User: My target is profilin, a small actin-binding protein, and my binder is a helical miniprotein of 66 residues.

Target sequence: MSAWDPYLDNLIARSKDGAGNTHIDKACIIGMNDGGSLWITATHANAIQITQPEAKTIAQCFNSKKYDTFTMNGVRVGGLKYQFLREMDNTVFAKKKEHGAVTLQASKTAVIIAHCPEGKQQGTANKAVNDIVEYLVSVGV

Starting binder: SRREERLKRRYRRALRRFYRVYPDGDAEAAETNAELAFAIMDGEFDEAERLFEEIERIMDEAERRQ

Computed backbone of the complex, before any changes:
């Protein structure tokens, strides 16, 4: 078990609302400064099956703060191409019809990637992501 | 709050120690370390202090085995 696997579990739990709906079903954490190394266990039941080329591209974009490849080529996560919507405050939003949305948010050293299924509330998912990222930043991660 | 900031600084030190003691990150203390973060995030500062005592004890024992 990776030391970061509990963060994946907690992120999903934080996306649960008062009605019991969970707005993140899969996530992962990659290193931003090391070419996109996977920080969580690849076989975790709720891990996005991100490929190394996908992780490398994401890490390069956030590390350089240049998102042109997302605009031109989409945001590629787990073998799917999501349509880039926007970047704001080290956060990228993208969506794919009938598959839902992904939120990618960078701390100082990591990128958290979360999938919000079609029909769930992206805003609730985004708050959960932001809460964890803000904590990591506050403690130097 | 002042208590929250002190706990965050302590957490940063504990995290650096955690990776020094467990360089691969695969360790018996991994869940307790994460629960520390979550307690601080949730404002459960008494629980965070209890968890600090637990994680530091575990790491003290691990360092004695080196």
């Amino acid at each position: 078990m990776s030391a970061w696997d509990p963060y994946l579990d907690n992120l999903i739990a934080r996306s649960k609302d008062g009605a019991g709906n969970t707005h993140i079903d899969k996530a992962c954490i990659i290193g931003m400064n090391d070419g996109g190394s996977l920080w969580i266990t690849a076989t975790h039941a709720n891990a996005i099956q991100i490929t190394q080329p996908e992780a490398k591209t994401i890490a390069q974009c956030f590390n350089s703060k240049k998102y042109d490849t997302f605009t031109m080529n989409g945001v590629r996560v787990g073998g799917l191409k999501y349509q880039f919507l926007r970047e704001m405050d080290n956060t990228v939003f993208a969506k794919k019809k009938e598959h839902g949305a992904v939120t990618l948010q960078a701390s100082k050293t990591a990128v958290i990637i979360a999938h919000c299924p079609e029909g769930k509330q992206q805003g609730t998912a985004n708050k959960a992501v932001n809460d964890i990222v803000e904590y990591l930043v506050s403690v130097g991660v | 709050s002042r208590r929250e900031e002190r706990l965050k600084r302590r957490y940063r030190r504990a995290l650096r120690r955690f990776y020094r003691v467990y360089p691969d990150g695969d360790a018996e203390a991994a869940e307790t370390n994460a629960e520390l973060a979550f307690a601080i995030m949730d404002g459960e500062f008494d629980e965070a202090e209890r968890l600090f005592e637990e994680i530091e004890r575990i790491m003290d024992e691990a360092e004695r085995r080196q």

Where does the binder sit?

Expert: It lies across two profilin helices, one bearing Trp4, Pro6, Tyr7, Asn10 and Arg14, the other Asp131, Ile132, Tyr135, Ser138 and Val139. All structures and effects here are computed predictions, not measurements. Each round is compared with the reference, the best design so far.

User: The first round changes lysine 8 to tyrosine, tyrosine 19 to phenylalanine, glycine 25 to tyrosine and phenylalanine 38 to tyrosine. Lys8 touches target Tyr135, Ser138 and Val139; Tyr19 hydrogen-bonds to target Trp4; Gly25 grazes profilin's N-terminus; Phe38 covers target Pro6, Tyr7 and Asn10. Does the binder attach better?

Expert: No, it is predicted to attach far less well. No reliable arrangement emerges, and the blame cannot be divided among four replacements.

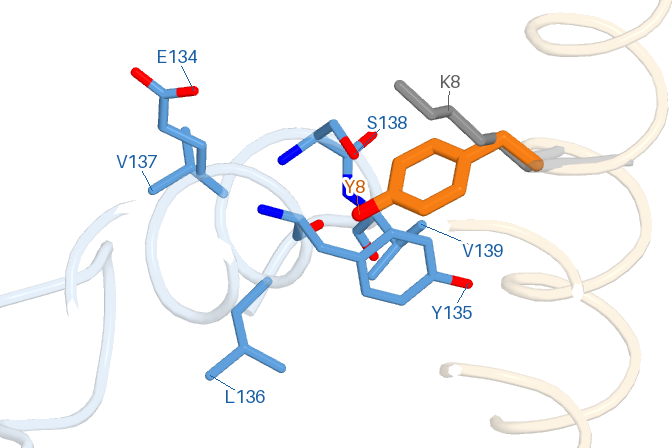
Lysine 8 to tyrosine, overlaid on the reference pose near target Tyr135, Ser138 and Val139, with the old side chain gray, the new orange and the target's residues blue. Each close-up shows one of several predicted models, with close polar atoms joined by dashes; the text follows the consensus of the predictions, so the two can differ.

User: With only phenylalanine 38 to isoleucine, on the second helix over target Pro6, Tyr7 and Asn10, would it hold more firmly?

Expert: No, much less firmly in the prediction, and its placement becomes uncertain. A short, branched side chain probably cannot match the broad face that a ring offers proline and tyrosine.

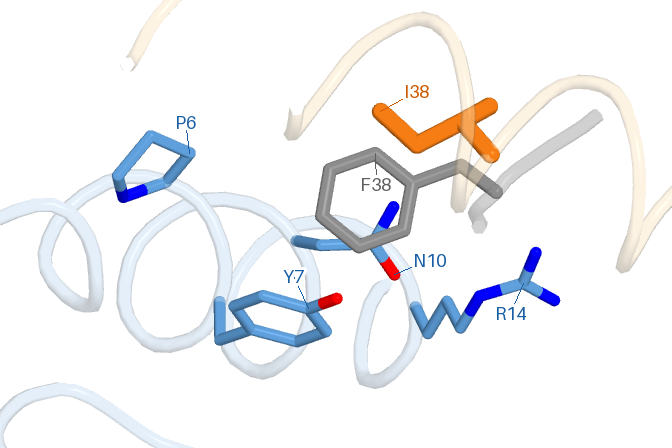
Phenylalanine 38 to isoleucine, beside target Pro6, Tyr7, Asn10 and Arg14.

User: Binder Ala34, a helical turn away, rests on target Pro6 and Tyr7. Does alanine 34 to leucine improve binding?

Expert: No, predicted binding is far worse, with no dependable fit. The helices likely approach so closely here that a methyl group fits and leucine pushes them apart.

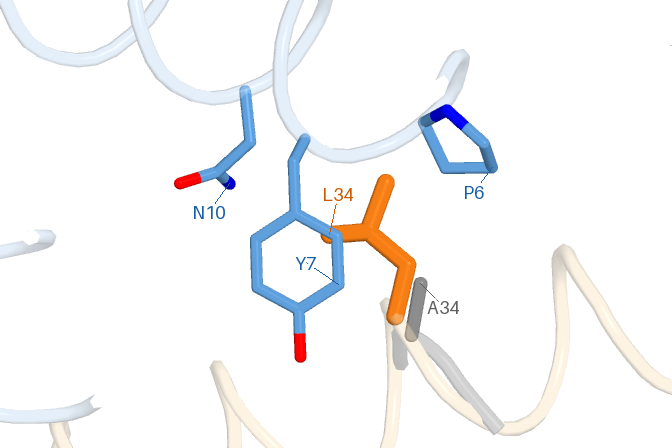
Alanine 34 to leucine, overlaid on the reference pose near target Pro6, Tyr7 and Asn10.

User: Consider alanine 30 to serine with alanine 34 to glutamine. The first alanine touches target Ala3, the second target Pro6 and Tyr7. Worth it?

Expert: Probably not; binding is predicted to fall steeply, leaving no clear docking position. Crowding at position 34 would again make sense, though the serine may contribute.

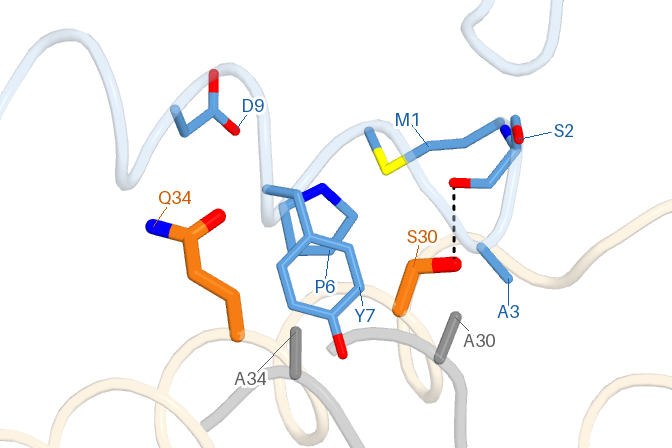
Alanine 30 to serine and alanine 34 to glutamine, near target Ala3, Pro6 and Tyr7.

User: Binder Met41 lies among target Arg14, Asp131, Ile132 and Tyr135. Does methionine 41 to tyrosine make the binder less effective?

Expert: Yes, far less effective by prediction, and it cannot be placed reliably. Flexible methionine reaches both target helices, in a recess that may not admit a rigid ring.

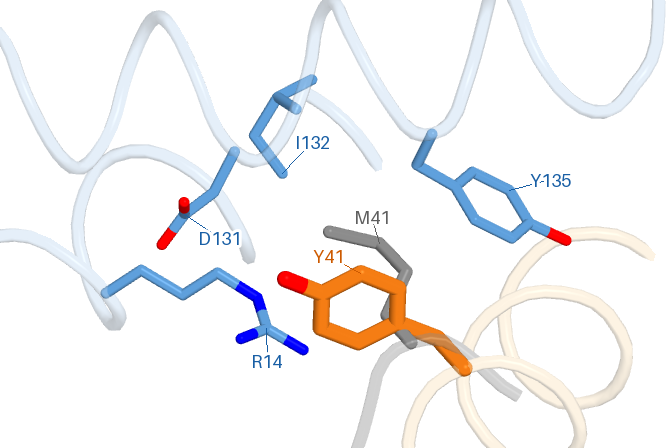
Methionine 41 to tyrosine, among target Arg14, Asp131, Ile132 and Tyr135.

User: Binder Ala37 meets target Tyr7 and Tyr135, next to Phe38 on target Pro6, Tyr7 and Asn10. Do alanine 37 to serine and phenylalanine 38 to leucine destabilize the association?

Expert: Yes, the modelled association is much less stable and poorly defined. Losing the ring could be responsible, as could burying a hydroxyl against the tyrosines.

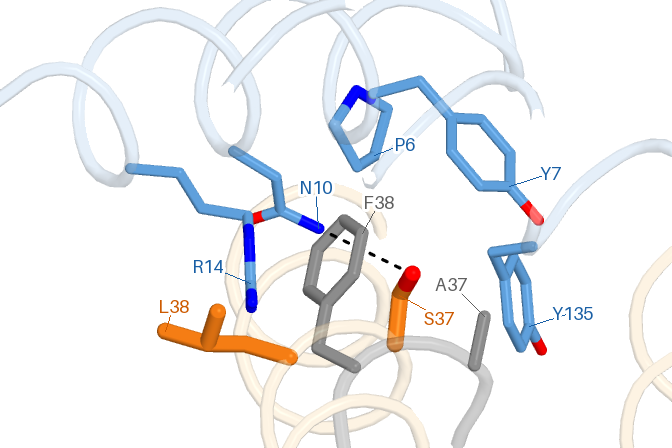
Alanine 37 to serine and phenylalanine 38 to leucine, near target Pro6, Tyr7 and Tyr135.

User: Binder Asp26 sits in a loop without lasting target contact. After aspartate 26 to tryptophan, plus phenylalanine 38 to glutamine over target Pro6 and Tyr7, is attachment better?

Expert: No, predicted attachment is far poorer, with no settled position. Trading a contacting ring for a polar amide is the likelier cause, but it is not isolated.

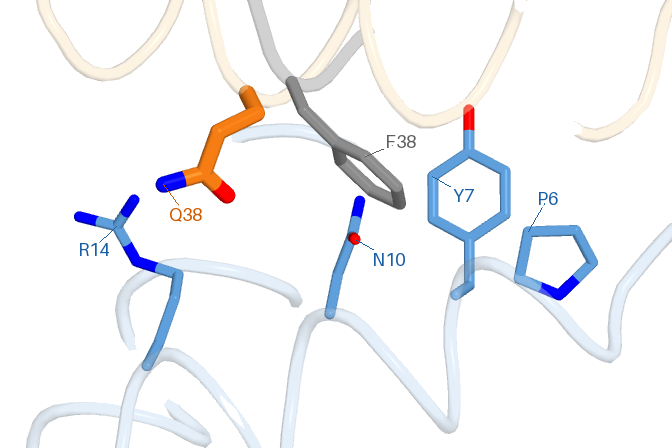
Phenylalanine 38 to glutamine, beside target Pro6, Tyr7 and Asn10.

User: Take arginine 12 to asparagine, glycine 25 to isoleucine, phenylalanine 38 to valine and methionine 41 to glutamate. Arg12 leans on target Val139, and the others touch profilin as described. Would the hold be firmer?

Expert: No, the expected hold is much weaker, and no trustworthy complex forms. Valine shrinks a nonpolar contact, while glutamate would bring negative charge near target Asp131; either might hurt.

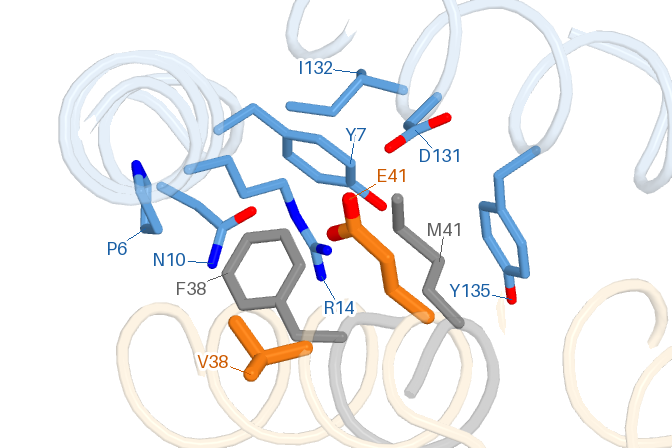
Methionine 41 to glutamate and phenylalanine 38 to valine, overlaid on the reference pose near target Tyr7, Arg14, Asp131 and Tyr135.

User: Binder Glu31 just brushes target Pro6, and Ile58, on the third helix, makes no consistent contact. Do glutamate 31 to glutamine and isoleucine 58 to leucine improve binding?

Expert: Yes, predicted binding goes up, and both replacements enter the reference. Gln31 settles against target Pro6, perhaps because a neutral amide is easier to bury beside proline than a charge. Leu58 might instead help the binder's own packing. The gain comes despite lost contacts: binder Phe18 with target Ala3, binder Ala37 with target Tyr7, and binder Tyr19's hydrogen bond to target Trp4.

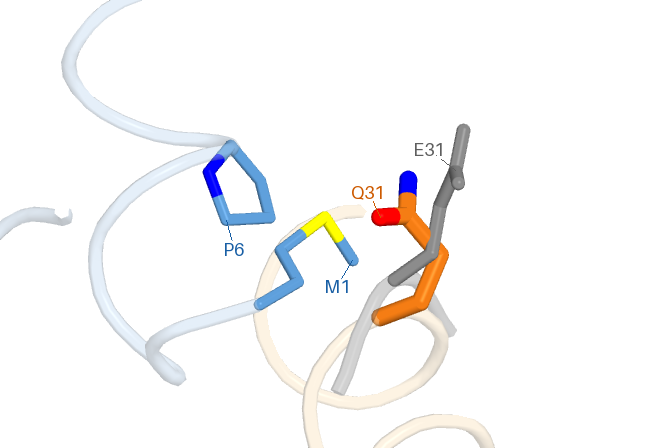
Glutamate 31 to glutamine, near target Met1 and Pro6.

User: Binder Asp42 forms a salt bridge with target Arg14. Does aspartate 42 to lysine make it less effective?

Expert: Yes, it is predicted to be far less effective, with no convincing placement. Reversing the charge removes the bridge and probably repels the arginine.

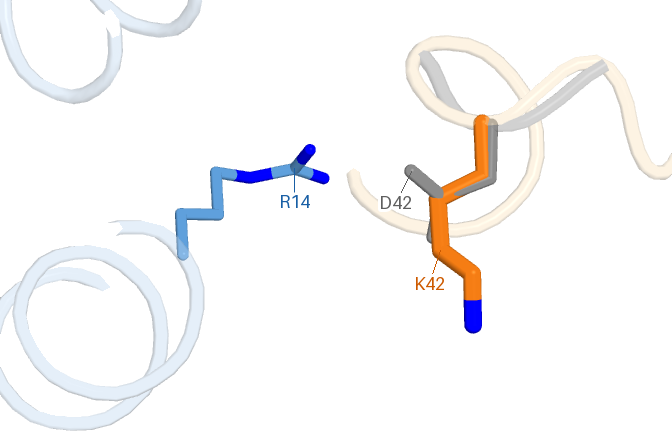
Aspartate 42 to lysine, overlaid on the reference pose beside target Arg14.

User: On the binder's first helix, Tyr11 hydrogen-bonds to target Tyr7 and lies against target Tyr135 and Val139. Does tyrosine 11 to phenylalanine make the association less stable?

Expert: No, the computed association becomes more stable, so Phe11 joins the reference. The ring keeps both packing partners without the hydrogen bond, and binder Ala37 regains target Tyr7. Possibly the hydroxyl costs more to bury than its bond repays.

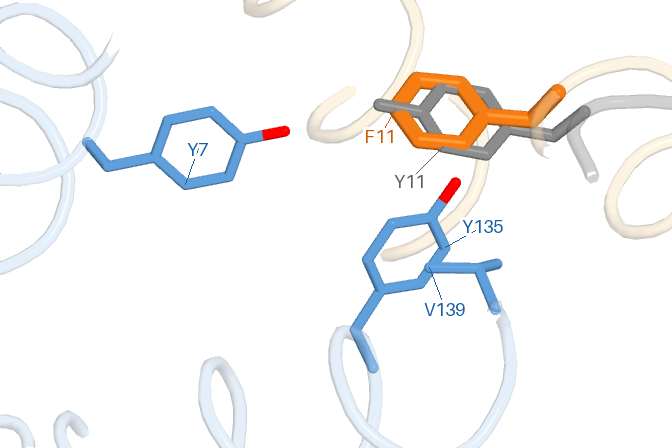
Tyrosine 11 to phenylalanine, beside target Tyr7, Tyr135 and Val139.

User: Now phenylalanine 11 to isoleucine, aspartate 24 to proline, alanine 30 to threonine and isoleucine 40 to methionine. Phe11 and Ile40 both touch target Tyr135, Ala30 touches target Ala3, and loop residue Asp24 has no regular target partner. Does it attach better?

Expert: No, far less well in the prediction. The binder shifts, with Pro24 reaching target Trp4, Trp39 and Val141 and making a backbone hydrogen bond to that Trp4. Met40 retains target Tyr135, but Ile11 and Thr30 disengage, and Lys8 leaves target Tyr135 and Ser138. The new contacts apparently do not repay those lost.

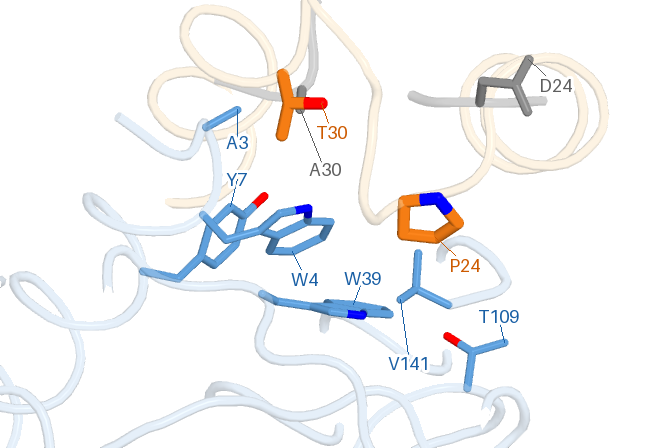
Aspartate 24 to proline and alanine 30 to threonine, with the old binder overlaid on the new pose, near target Ala3, Trp4, Trp39 and Val141.

User: Binder Leu15 skims target Val141, while Met41 bridges both target helices. With leucine 15 to valine and methionine 41 to serine, would it hold more firmly?

Expert: No, the modelled hold is much looser and its geometry uncertain. Serine probably leaves methionine's recess empty, although the valine may matter too.

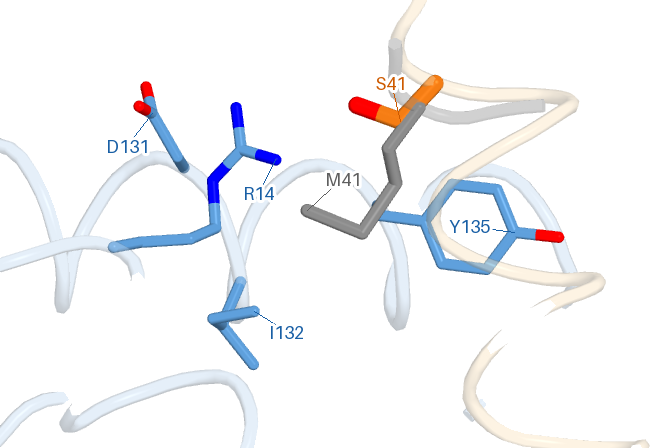
Methionine 41 to serine, among target Arg14, Asp131, Ile132 and Tyr135.

User: What about arginine 12 to methionine, glycine 25 to methionine, methionine 41 to serine and aspartate 42 to histidine? Arg12 touches target Val139, Gly25 now has no stable contact, and Met41 and Asp42 both engage target Arg14. Better binding?

Expert: No, predicted binding is far worse, without a credible docked structure. Giving up the methionine packing and the salt bridge together is a plausible cause.

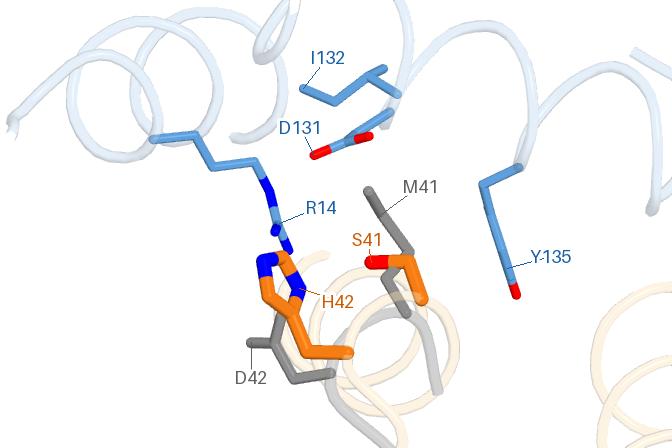
Methionine 41 to serine and aspartate 42 to histidine, overlaid on the reference pose near target Arg14, Asp131 and Tyr135.

User: Consider phenylalanine 38 to aspartate and methionine 41 to valine, where the old residues cover target Tyr7, Ile132 and their neighbours. Worth it?

Expert: Probably not; a large fall in binding is predicted, with the interface left unresolved. A small charged group and a short branched one presumably cannot cover that surface.

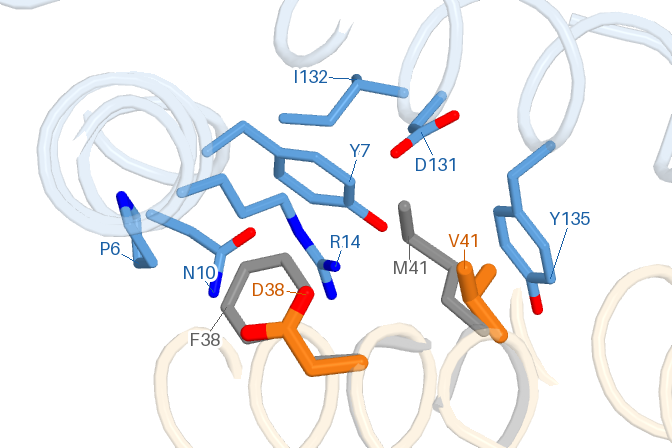
Phenylalanine 38 to aspartate and methionine 41 to valine, overlaid on the reference pose near target Pro6, Tyr7, Ile132 and Tyr135.

User: Binder Ala30 contacts target Ala3, and Ala37 contacts target Tyr7 and Tyr135. Do alanine 30 to proline and alanine 37 to leucine make it less effective?

Expert: Yes, much less effective as computed. Leu37 keeps both tyrosines and adds target Val139, but Pro30 loses contact, Phe11 leaves target Tyr135, and Phe38 trades target Pro6 for Arg14 and Ile132. Leucine may displace its neighbours, and proline may disturb the helix.

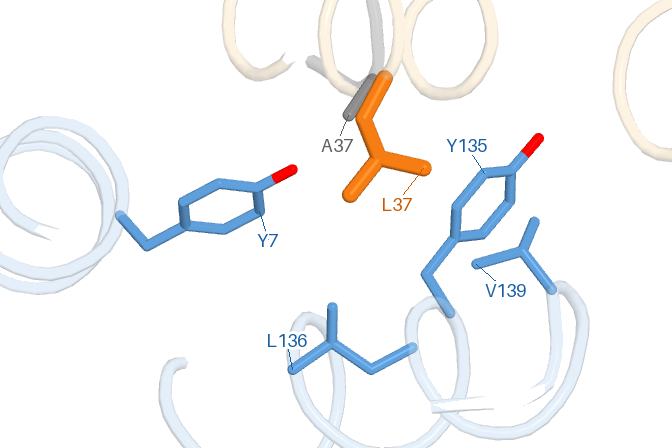
Alanine 37 to leucine, beside target Tyr7, Tyr135 and Val139.

User: In the current reference, Tyr19 again hydrogen-bonds to target Trp4. Does tyrosine 19 to phenylalanine destabilize the association when joined by threonine 32 to valine, asparagine 33 to aspartate and leucine 36 to valine, three second-helix positions without persistent target contact?

Expert: No, the predicted association becomes more stable, and all four pass into the reference. Phe19 nestles against target Ala3 and Trp4, and binder Ala27 picks up target Met1. A plain ring may suit this nonpolar patch. The other replacements still make no regular contact, but could act through the fold.

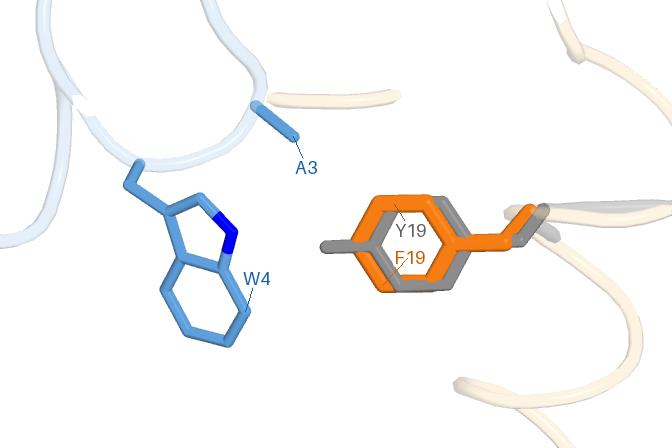
Tyrosine 19 to phenylalanine, beside target Ala3 and Trp4.

User: After alanine 37 to tryptophan alone, where the methyl meets target Tyr7 and Tyr135, does the binder attach better?

Expert: No, it is expected to attach far less well and finds no definite seat. There is probably too little room for an indole against those tyrosines.

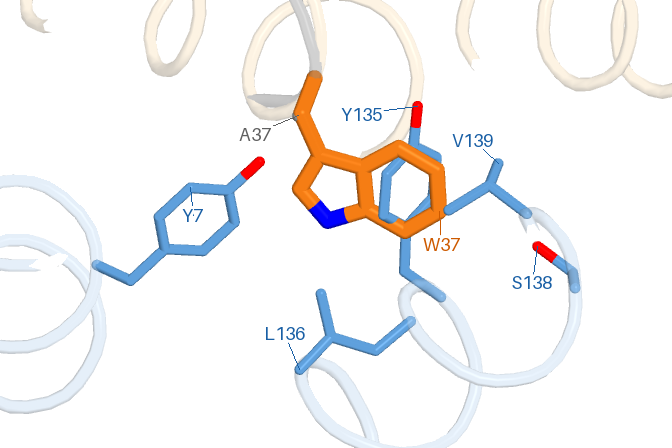
Alanine 37 to tryptophan, overlaid on the reference pose near target Tyr7, Tyr135 and Val139.

User: Which design is best overall?

Expert: The one carrying Phe11, Phe19, Gln31, Val32, Asp33, Val36 and Leu58. It is predicted to bind far better than the start, with a confidently modelled interface.

Final binder: SRREERLKRRFRRALRRFFRVYPDGDAEAAQVDAEVAFAIMDGEFDEAERLFEEIERLMDEAERRQ

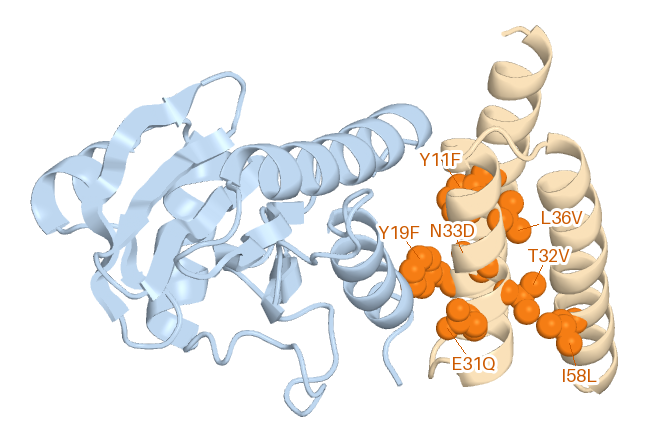
The whole final complex, with profilin pale blue, the binder pale orange and side chains that differ from the start as orange spheres.

User: What does profilin want from a binder?

Expert: The predictions favor a closely fitted second helix. Small Ala34 and Ala37 lie against target Tyr7, Phe38 spreads over target Pro6, Tyr7 and Asn10, flexible Met41 reaches both target helices, and acidic Asp42 pairs with target Arg14.

On the first helix, they favor phenylalanine over tyrosine at position 11, against target Tyr135 and Val139, with Lys8 and Arg12 hydrogen-bonding to target Ser138. Nonpolar Phe19 by target Trp4 and neutral Gln31 by target Pro6 also look suitable, though each helps only as part of a group of replacements.

They argue against bulk at binder positions 34 and 37, giving up phenylalanine at 38 or methionine at 41, and placing a positive charge at 42.